# Mutating an antibody Fv against a Traorella HD domain protein

The target was an HD domain-containing protein from Traorella: MKRLERVKSDIFKLYDTIENDFNRQLCRNHHLNVYHEIEKLTDNECLHIAALLHDIGTYLGFRGKHALTSAKFAKEFLEKYHCFNDEELKLIYDVIALHSNKDKVDFYEAELLKQADMNAHHLEDLW

The starting Fv, numbered sequentially along each chain, was: VH: EVQLVESGGGLVRPGRSLRLSCTVSGFTSKIFYLSWVRQAPGKGLEWISFIISFLKFETKEYAASVKGRFTISRDDSKNIAYLQMNSLKTEDTAVYYCTRIGNLYSGKKITYGMDVWGQGTTVTVSS VL: DIQMTQSPSSLSASVGDRVTITCRTSQDIEDDLAWYQQKPGKAPKLLIFDADNLHTGVPSRFSGSGSGTVFTLTISSLQPEDFAAYYCQQQFDIIYTFGQGTRLEIK

This is the structural model for those sequences.
């Protein structure tokens, strides 16, 4: 079984713990939208996983430094699978930690996640 | 209704260890989100630690005053949280509360809060 | 850590009075502030979250306001059961902090 599919299932089980129906759907839809946008930009599985986790801290109630908190939680979430090497975990951490820093240009993969996040927000604003 | 009962408090000498338990009943949430808060005699509330746990995901944080000496943990098979207190000092004398950090809804965003509290257990550290 | 400073540290008031308690934070925490009430010998009780949202079952005489670094808790018409300690608390950072507390005593 592909590790993306296994991780994706468990990520959405975590998001489904949100009790309010509106907030649960908002969380699910935003992460799915970013995931679909990042799929258009890259085949890199680590970036696909990062898209699914990039706002986990916000949806667990941590708004201050949400990108850094989300990166921490994403790394802790993924470490338990024992199928990601240190370079993969670092990449996922770094792109999530930087994703809200839209007024700066960071390394290539971080810019892909920023772009996917911005594209998803534009789609969500049309609704 | 969610209810929390602390146990394990008592009189101990400085340098010794003590383990507190928090038993959660009426628990219906799929995510385990619980904190310890203490109150020294005649003083205010001091946050000590939290644990968030769901499936493989687990994250813990500690106040600087206890980091390295106290450990929060969960029994996976039961709704029980523990606070292991090592190298106890006289300034650790307090009533120790466990509290559920629950999902709260404000109509706009996801918020968490300490919405259920136990009655507390008293720890006295004296020579 | 985010420092939380309450004022006043204590006050005396009569039933029916309007009471205001202030919480100041060492940095901008948006609206991620909660207020708790604690009666003597009892566990704290959540009153307000996100600065201005009443928790379920809290009487409407309680209200909160503020954002950024200055927050207030107001009791519009003090009742006998409101004489207690009050604490502000932030969850903006992953390291939670409480204010030092305000004791509200009967005059």
């Amino acid at each position: 079984m592909k590790r993306l599919e296994r991780v994706k299932s468990d990520i959405f089980k975590l998001y489904d713990t949100i009790e309010n129906d509106f907030n649960r759907q908002l969380c699910r839809n935003h992460h799915l939208n970013v995931y679909h946008e990042i799929e258009k930009l890259t085949d890199n599985e680590c970036l696909h996983i990062a898209a699914l986790l990039h706002d986990i801290g916000t949806y667990l109630g941590f708004r201050g430094k949400h990108a850094l908190t989300s990166a921490k939680f994403a790394k802790e979430f993924l470490e338990k699978y024992h199928c990601f090497n240190d370079e993969e975990l670092k990449l996922i951490y770094d792109v999530i930690a930087l994703h809200s820093n839209k007024d700066k240009v960071d390394f290539y993969e971080a810019e892909l996640l920023k772009q996917a996040d911005m594209n998803a927000h534009h789609l969500e604003d049309l609704w | 209704e969610v209810q929390l009962v602390e146990s394990g408090g008592g009189l101990v000498r400085p340098g010794r260890s003590l383990r507190l338990s928090c038993t959660v009943s009426g628990f219906t949430s799929k995510i385990f989100y619980l904190s310890w808060v203490r109150q020294a005699p005649g003083k205010g509330l001091e946050w000590i630690s939290f644990i968030i746990s769901f499936l493989k995901f687990e994250t813990k944080e500690y106040a600087a005053s206890v980091k390295g000496r106290f450990t929060i943990s969960r029994d996976d098979s039961k709704n029980i949280a523990y606070l292991q207190m090592n190298s106890l000092k006289t300034e650790d004398t307090a009533v120790y509360y466990c509290t559920r950090i629950g999902n709260l809804y404000s109509g706009k965003k996801i918020t968490y809060g300490m919405d259920v509290w136990g009655q507390g257990t008293t720890v006295t550290v004296s020579s | 850590d985010i420092q939380m400073t309450q004022s006043p540290s204590s006050l005396s008031a009569s039933v029916g009075d309007r009471v205001t308690i202030t919480c100041r934070t060492s940095q901008d925490i948006e609206d991620d502030l909660a207020w708790y009430q604690q009666k003597p010998g009892k566990a704290p009780k959540l009153l307000i979250f996100d600065a201005d949202n009443l928790h379920t079952g809290v009487p409407s005489r309680f209200s909160g306001s503020g954002s950024g670094t200055v927050f207030t808790l107001t009791i519009s018409s003090l009742q006998p059961e409101d004489f207690a300690a009050y604490y502000c608390q932030q969850q903006f950072d992953i390291i939670y902090t409480f204010g030092q507390g305000t004791r509200l005593e009967i005059k």

Every structure and effect on binding described here was a computational prediction, not a measurement.

## 1. Heavy-chain F57L + Y105W

Heavy-chain Phe57 lay against target Leu60, Phe73, Glu76 and Phe77, while heavy-chain Tyr105 touched target Asn20. This variant was predicted to be a far weaker hit than the starting design, which remained the working design. It could not be placed reliably on the target. Leucine may have underfilled the largely hydrophobic patch, though neither mutation was tested alone.

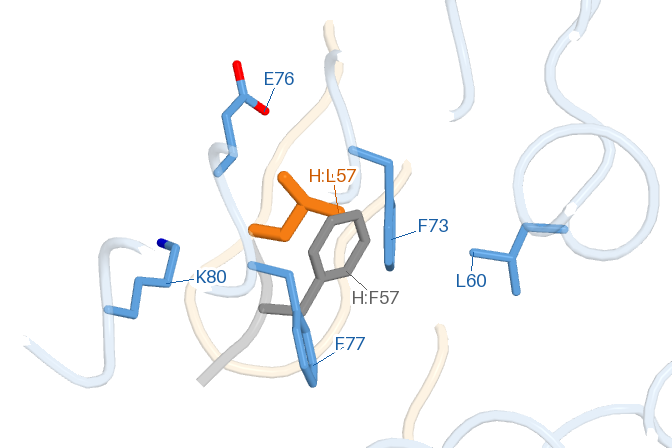
Heavy-chain F57L near target Leu60, Phe73, Glu76 and Phe77, with the old side chain gray, the new one orange and target residues blue. Throughout, dashed lines are the polar contacts of just the one model drawn; the discussion ignores those that don't recur across predictions.

## 2. Heavy-chain Y112R + light-chain D32E

Heavy-chain Tyr112 hydrogen-bonded to the backbone of target Tyr59 and covered Leu60 and Gly61. Light-chain Asp32 formed a salt bridge with target Arg63. The mutations made the modelled binder far less sticky and were dropped. No dependable complex emerged. Since glutamate kept the negative charge, losing the tyrosine seemed the likelier cause.

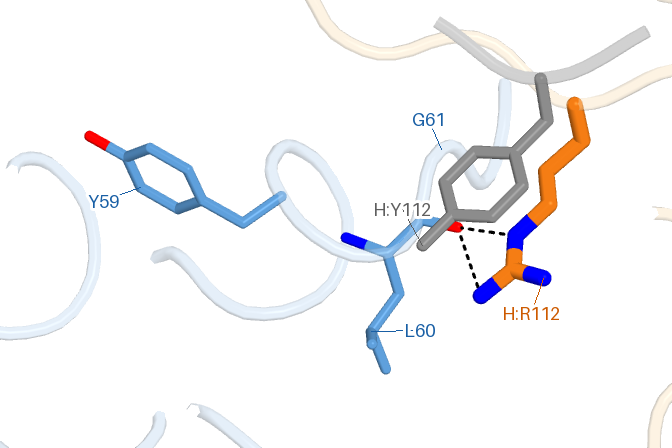
Heavy-chain Y112R beside target Tyr59, Leu60 and Gly61.

## 3. Heavy-chain Y33D + F54G

Heavy-chain Tyr33 touched target Phe62, and heavy-chain Phe54 rested on a target helix at Lys13, Leu14 and Thr17. The binder bearing both mutations was predicted to stick far worse than the working design. Its position was uncertain, but removing both rings plausibly cost much hydrophobic contact.

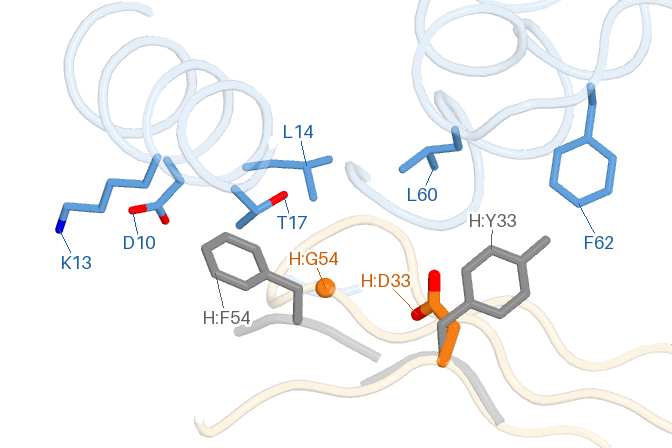
Heavy-chain Y33D + F54G laid onto the earlier design's pose, near target Lys13, Leu14, Thr17 and Phe62.

## 4. Heavy-chain I110R + light-chain D32T

Heavy-chain Ile110 contacted target Ile18, Asn23 and Tyr59 and made a backbone hydrogen bond to Arg63, the partner of light-chain Asp32. Computed binding was diminished, and the pair was discarded.

Heavy-chain Arg110 kept only the Asn23 and Tyr59 contacts, and light-chain Thr32 touched Arg63 without a salt bridge. Heavy-chain Tyr112 also lost its hydrogen bond. Arginine may have suited this nonpolar spot poorly, though the two effects were not separated.

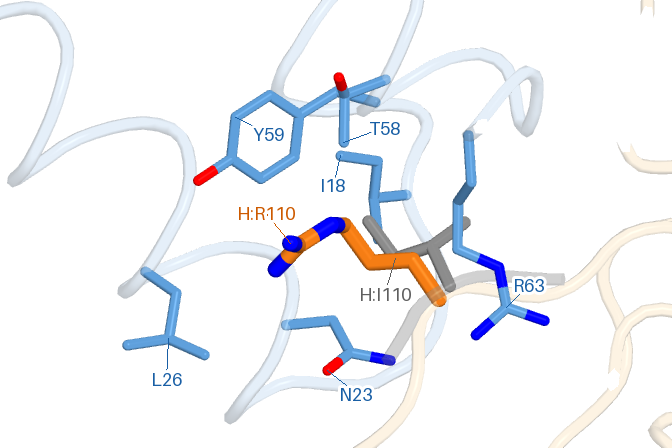
Heavy-chain I110R among target Ile18, Asn23, Tyr59 and Arg63.

## 5. Heavy-chain K109G + light-chain Y96R

Heavy-chain Lys109 lay against the likewise positive target Arg63, and light-chain Tyr96 touched target Phe62. Predicted affinity rose, and this variant became the working design.

Heavy-chain Gly109 only grazed target Asn23, while light-chain Arg96 still met Phe62. Heavy-chain Tyr33 gained a hydrogen bond to the target Leu60 backbone, and light-chain Asp93 a salt bridge with target Lys65. Relief of charge repulsion may have helped, but neither mutation could be credited alone.

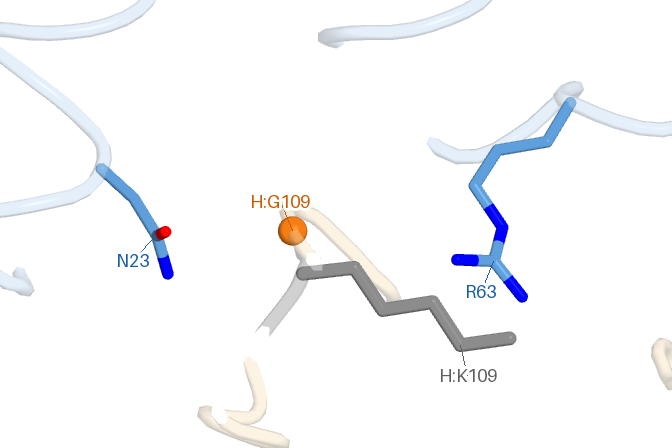
Heavy-chain K109G near target Asn23 and Arg63.

## 6. Heavy-chain T59S + Y105H

Heavy-chain Thr59 hydrogen-bonded to target Lys72 and Glu76 and touched Phe73, while heavy-chain Tyr105 met target Asn20 and Asn23. Predicted binding moved in neither direction, so the working design stood. Serine kept the same contacts, presumably because it retained the hydroxyl. Histidine only brushed Asn20.

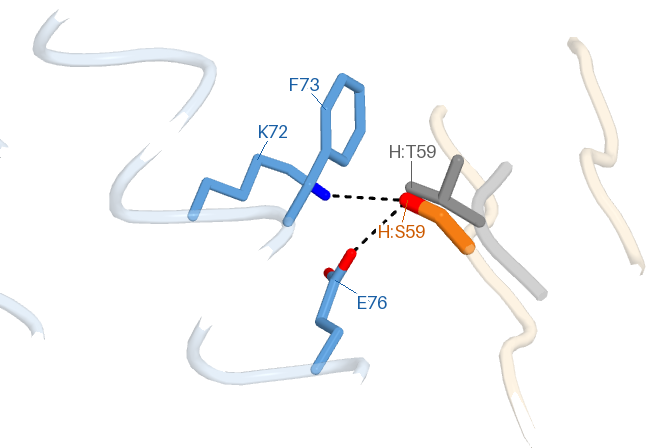
Heavy-chain T59S beside target Lys72, Phe73 and Glu76.

## 7. Heavy-chain K56W

Heavy-chain Lys56 sat near the positive target Arg6 and touched Lys80. The variant was a comparable hit in the predictions and was not adopted. Tryptophan reached target Asp10, Phe77, Lys80 and Tyr81, while heavy-chain Phe57 traded target Leu60 for Leu14. Broader contact brought no evident benefit.

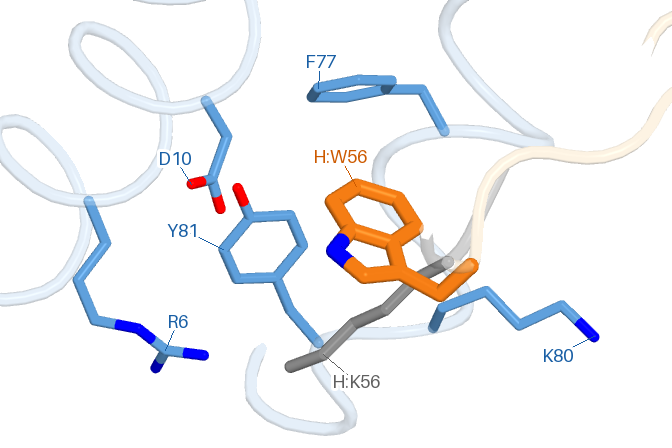
Heavy-chain K56W among target Arg6, Asp10, Phe77, Lys80 and Tyr81.

## 8. Heavy-chain Y105T

The ring of heavy-chain Tyr105 rested on target Asn20 and Asn23. Threonine left the modelled binder about as sticky as before and was not kept. It made no consistent target contact, suggesting that the ring had contributed little.

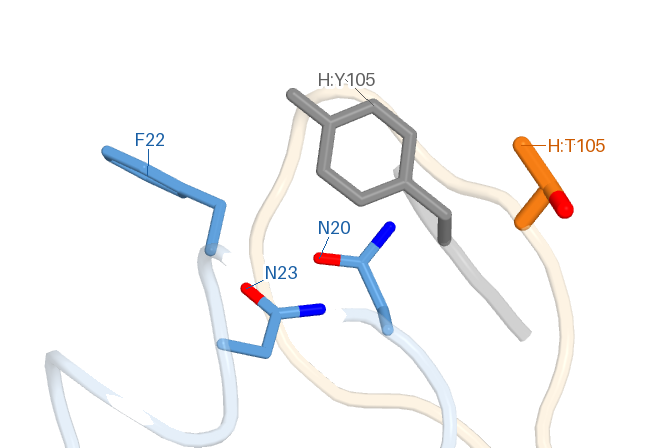
Heavy-chain Y105T near target Asn20, Phe22 and Asn23.

## 9. Heavy-chain G109S + Y112L

Heavy-chain Gly109 skimmed target Asn23, while heavy-chain Tyr112 bonded to the target Tyr59 backbone and lay over Leu60 and Gly61. This binder was expected to stick far worse than the working design.

Serine made a backbone hydrogen bond to Asn23. Leucine still touched Leu60 and Gly61 but lost the bond to Tyr59, and heavy-chain Ile31 left target Thr17. Together with variant 2, this pointed to a need for tyrosine's ring and hydroxyl.

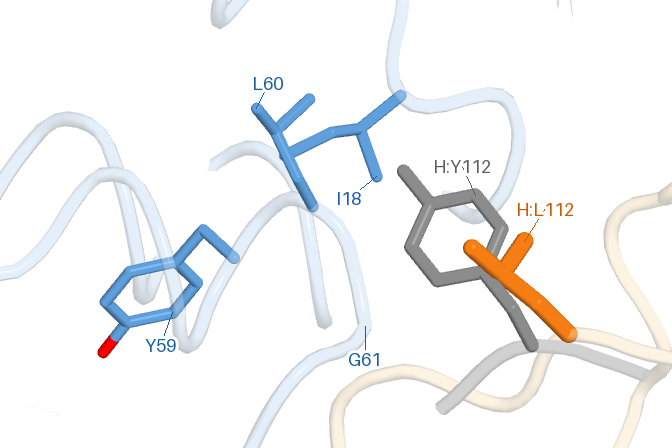
Heavy-chain Y112L beside target Tyr59, Leu60 and Gly61.

## 10. Heavy-chain G109Q

Heavy-chain Gly109 had only glancing contact with target Asn23. With glutamine, computed binding was preserved, and the working design kept glycine. Glutamine touched target Arg63, while light-chain Asp93 lost its salt bridge. A long neutral side chain was thus tolerated, suggesting that any penalty from the original lysine came from its charge.

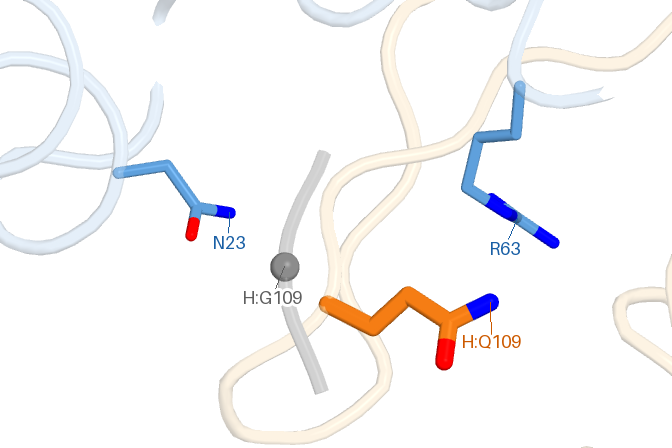
Heavy-chain G109Q near target Asn23 and Arg63.

## 11. Heavy-chain F57N + I110Q

Heavy-chain Phe57 nestled against target Leu60, Phe73 and Phe77, and heavy-chain Ile110 against target Ile18, Asn23 and Tyr59. Predicted affinity sank far below that of the working design. No trustworthy binding arrangement was found. Polar amides probably matched these mostly hydrophobic patches poorly, consistent with variants 1 and 4.

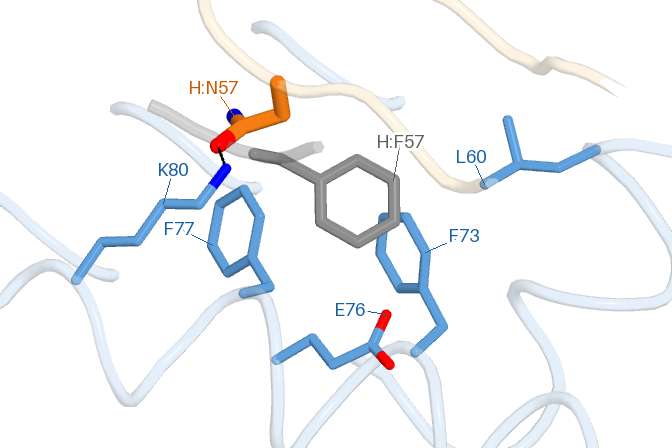
Heavy-chain F57N near target Leu60, Phe73 and Phe77.

## 12. Light-chain D93W

Light-chain Asp93 formed a salt bridge with target Lys65. Predicted binding showed no clear shift, and aspartate stayed. Tryptophan leaned on Lys65, while heavy-chain Tyr33 lost its hydrogen bond. Either the new packing compensated or those polar interactions mattered little.

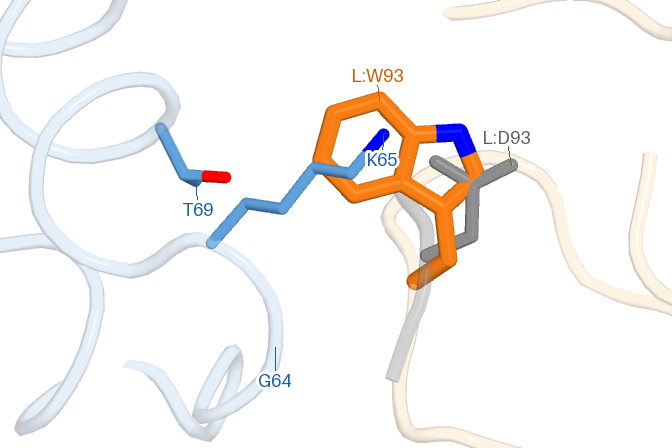
Light-chain D93W beside target Gly64, Lys65 and Thr69.

## 13. Heavy-chain K56E

Heavy-chain Lys56 lay close to target Arg6 and against Lys80. The charge-reversed binder was predicted to be a comparable hit and was not carried forward. Glutamate touched Lys80 without forming a salt bridge. With lysine, tryptophan and glutamate all faring alike, this position appeared permissive.

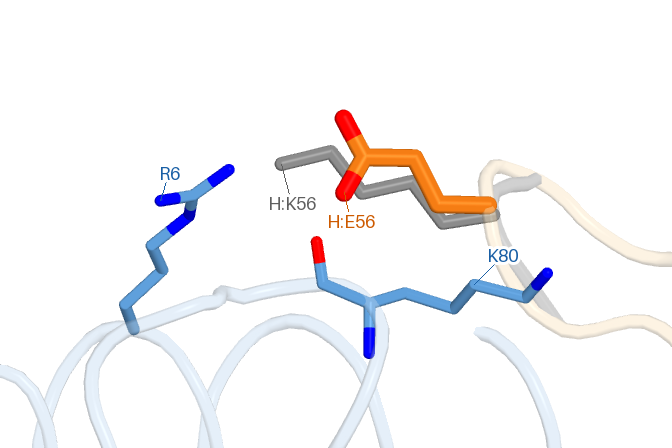
Heavy-chain K56E near target Arg6 and Lys80.

## 14. Heavy-chain F50Y + I110A

Heavy-chain Phe50 touched target Phe62, and heavy-chain Ile110 met target Ile18, Asn23 and Tyr59. The mutations rendered the modelled binder less sticky and were dropped. Tyrosine still met Phe62, but alanine had no lasting target contact, and light-chain Asp93 lost its salt bridge. Removing isoleucine's nonpolar bulk was the likelier cause, though it was not isolated.

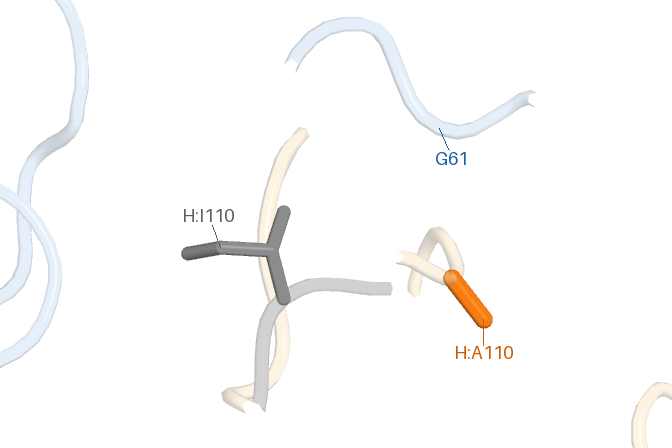
Heavy-chain I110A near target Gly61, with the old binder laid onto the new pose.

## 15. Light-chain D32L

Light-chain Asp32 paired its charge with target Arg63. The binder bearing leucine was predicted to stick better and became the working design.

Leucine lay against Arg63. Heavy-chain Tyr105 also reached target Phe22, and light-chain Arg96 hydrogen-bonded to the target Gly61 backbone. Burying charges costs hydration, so nonpolar contact with the arginine may have been worth more than the salt bridge. This also hinted that variant 4 had suffered mainly from its heavy-chain mutation.

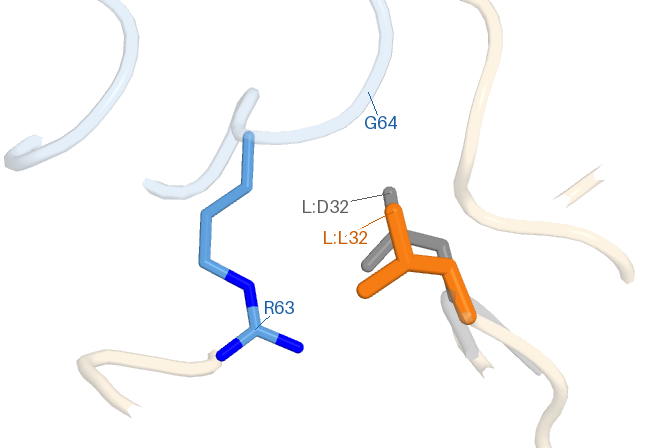
Light-chain D32L beside target Arg63 and Gly64.

## 16. Heavy-chain N103Q + light-chain F92Y

Heavy-chain Asn103 lightly brushed target Ile18, Glu19 and Asn20. Light-chain Phe92 touched target Gly64 and Lys65, bonding backbone to backbone with the latter. Computed binding was enhanced, and both mutations entered the working design.

Glutamine hydrogen-bonded to the target backbone at Thr17 and Glu19. Tyrosine kept the ring contacts and bonded to the Gly64 backbone instead of Lys65. Longer reach and an added hydroxyl may each have helped, but their shares were unknown.

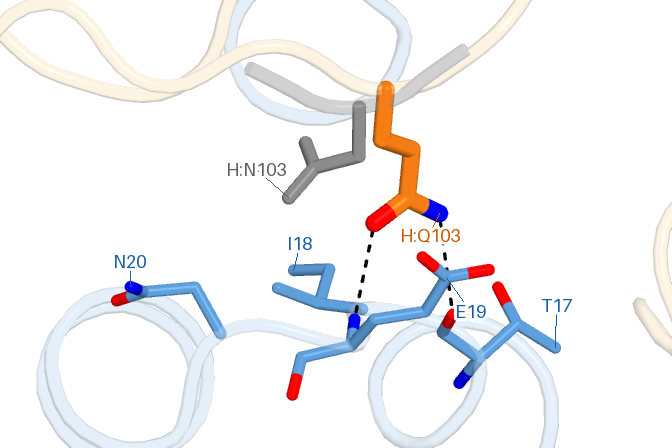
Heavy-chain N103Q beside target Thr17, Ile18, Glu19 and Asn20.

## 17. Heavy-chain F54W

Heavy-chain Phe54 rested on target Lys13, Leu14 and Thr17. Predicted affinity fell below that of the working design, so phenylalanine stayed. Tryptophan kept those contacts and added target Asp10, which also formed a salt bridge with heavy-chain Lys56. These added contacts did not explain the decline.

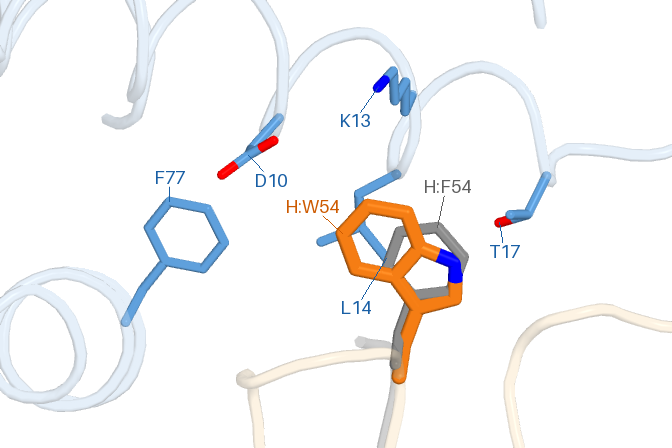
Heavy-chain F54W near target Asp10, Lys13, Leu14 and Thr17.

## The final design and what the target favored

The best design was variant 16, carrying heavy-chain N103Q + K109G and light-chain D32L + F92Y + Y96R. It was predicted to bind far better than the start, with a confidently modelled interface.

Its sequence was: VH: EVQLVESGGGLVRPGRSLRLSCTVSGFTSKIFYLSWVRQAPGKGLEWISFIISFLKFETKEYAASVKGRFTISRDDSKNIAYLQMNSLKTEDTAVYYCTRIGQLYSGKGITYGMDVWGQGTTVTVSS VL: DIQMTQSPSSLSASVGDRVTITCRTSQDIEDLLAWYQQKPGKAPKLLIFDADNLHTGVPSRFSGSGSGTVFTLTISSLQPEDFAAYYCQQQYDIIRTFGQGTRLEIK

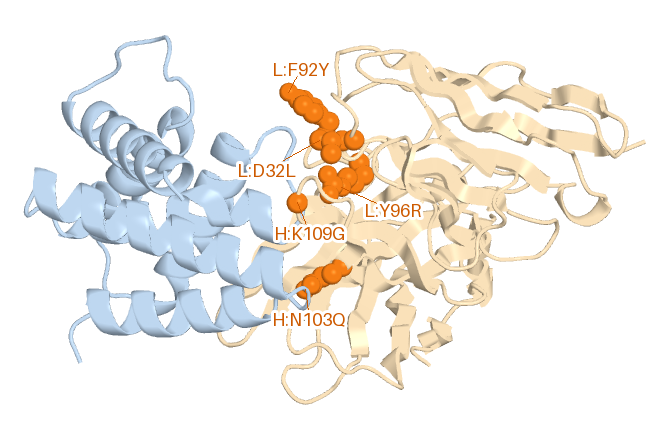
The final complex, with the target pale blue, the binder pale orange and side chains that differ from the start as orange spheres.

The predictions favored a largely aromatic interface. On the heavy chain, that meant Phe54 on the target helix around Leu14, Phe57 against target Leu60, Phe73 and Phe77, and Tyr112 bonded to the target Tyr59 backbone, with aliphatic Ile110 on target Ile18 and Tyr59. Heavy-chain Tyr33, Phe50 and Ile52 and light-chain Ile94 and Arg96 surrounded target Phe62. Much of the evidence came from paired mutations, so individual roles remained inferences.

Near target Arg63, the predictions favored a neutral residue at heavy-chain 109 and leucine at light-chain 32, with light-chain Asp50 supplying a salt bridge in the final model. They also favored the pairing of heavy-chain Gln103 and light-chain Tyr92, both hydrogen-bonded to target backbone. Heavy-chain 59 accepted either threonine or serine, and heavy-chain 56 and 105 and light-chain 93 tolerated quite different side chains.

The changes to avoid, by these predictions, were smaller or more polar replacements at heavy-chain 33, 54, 57, 110 and 112, tryptophan at heavy-chain 54, and probably positive charge beside target Arg63.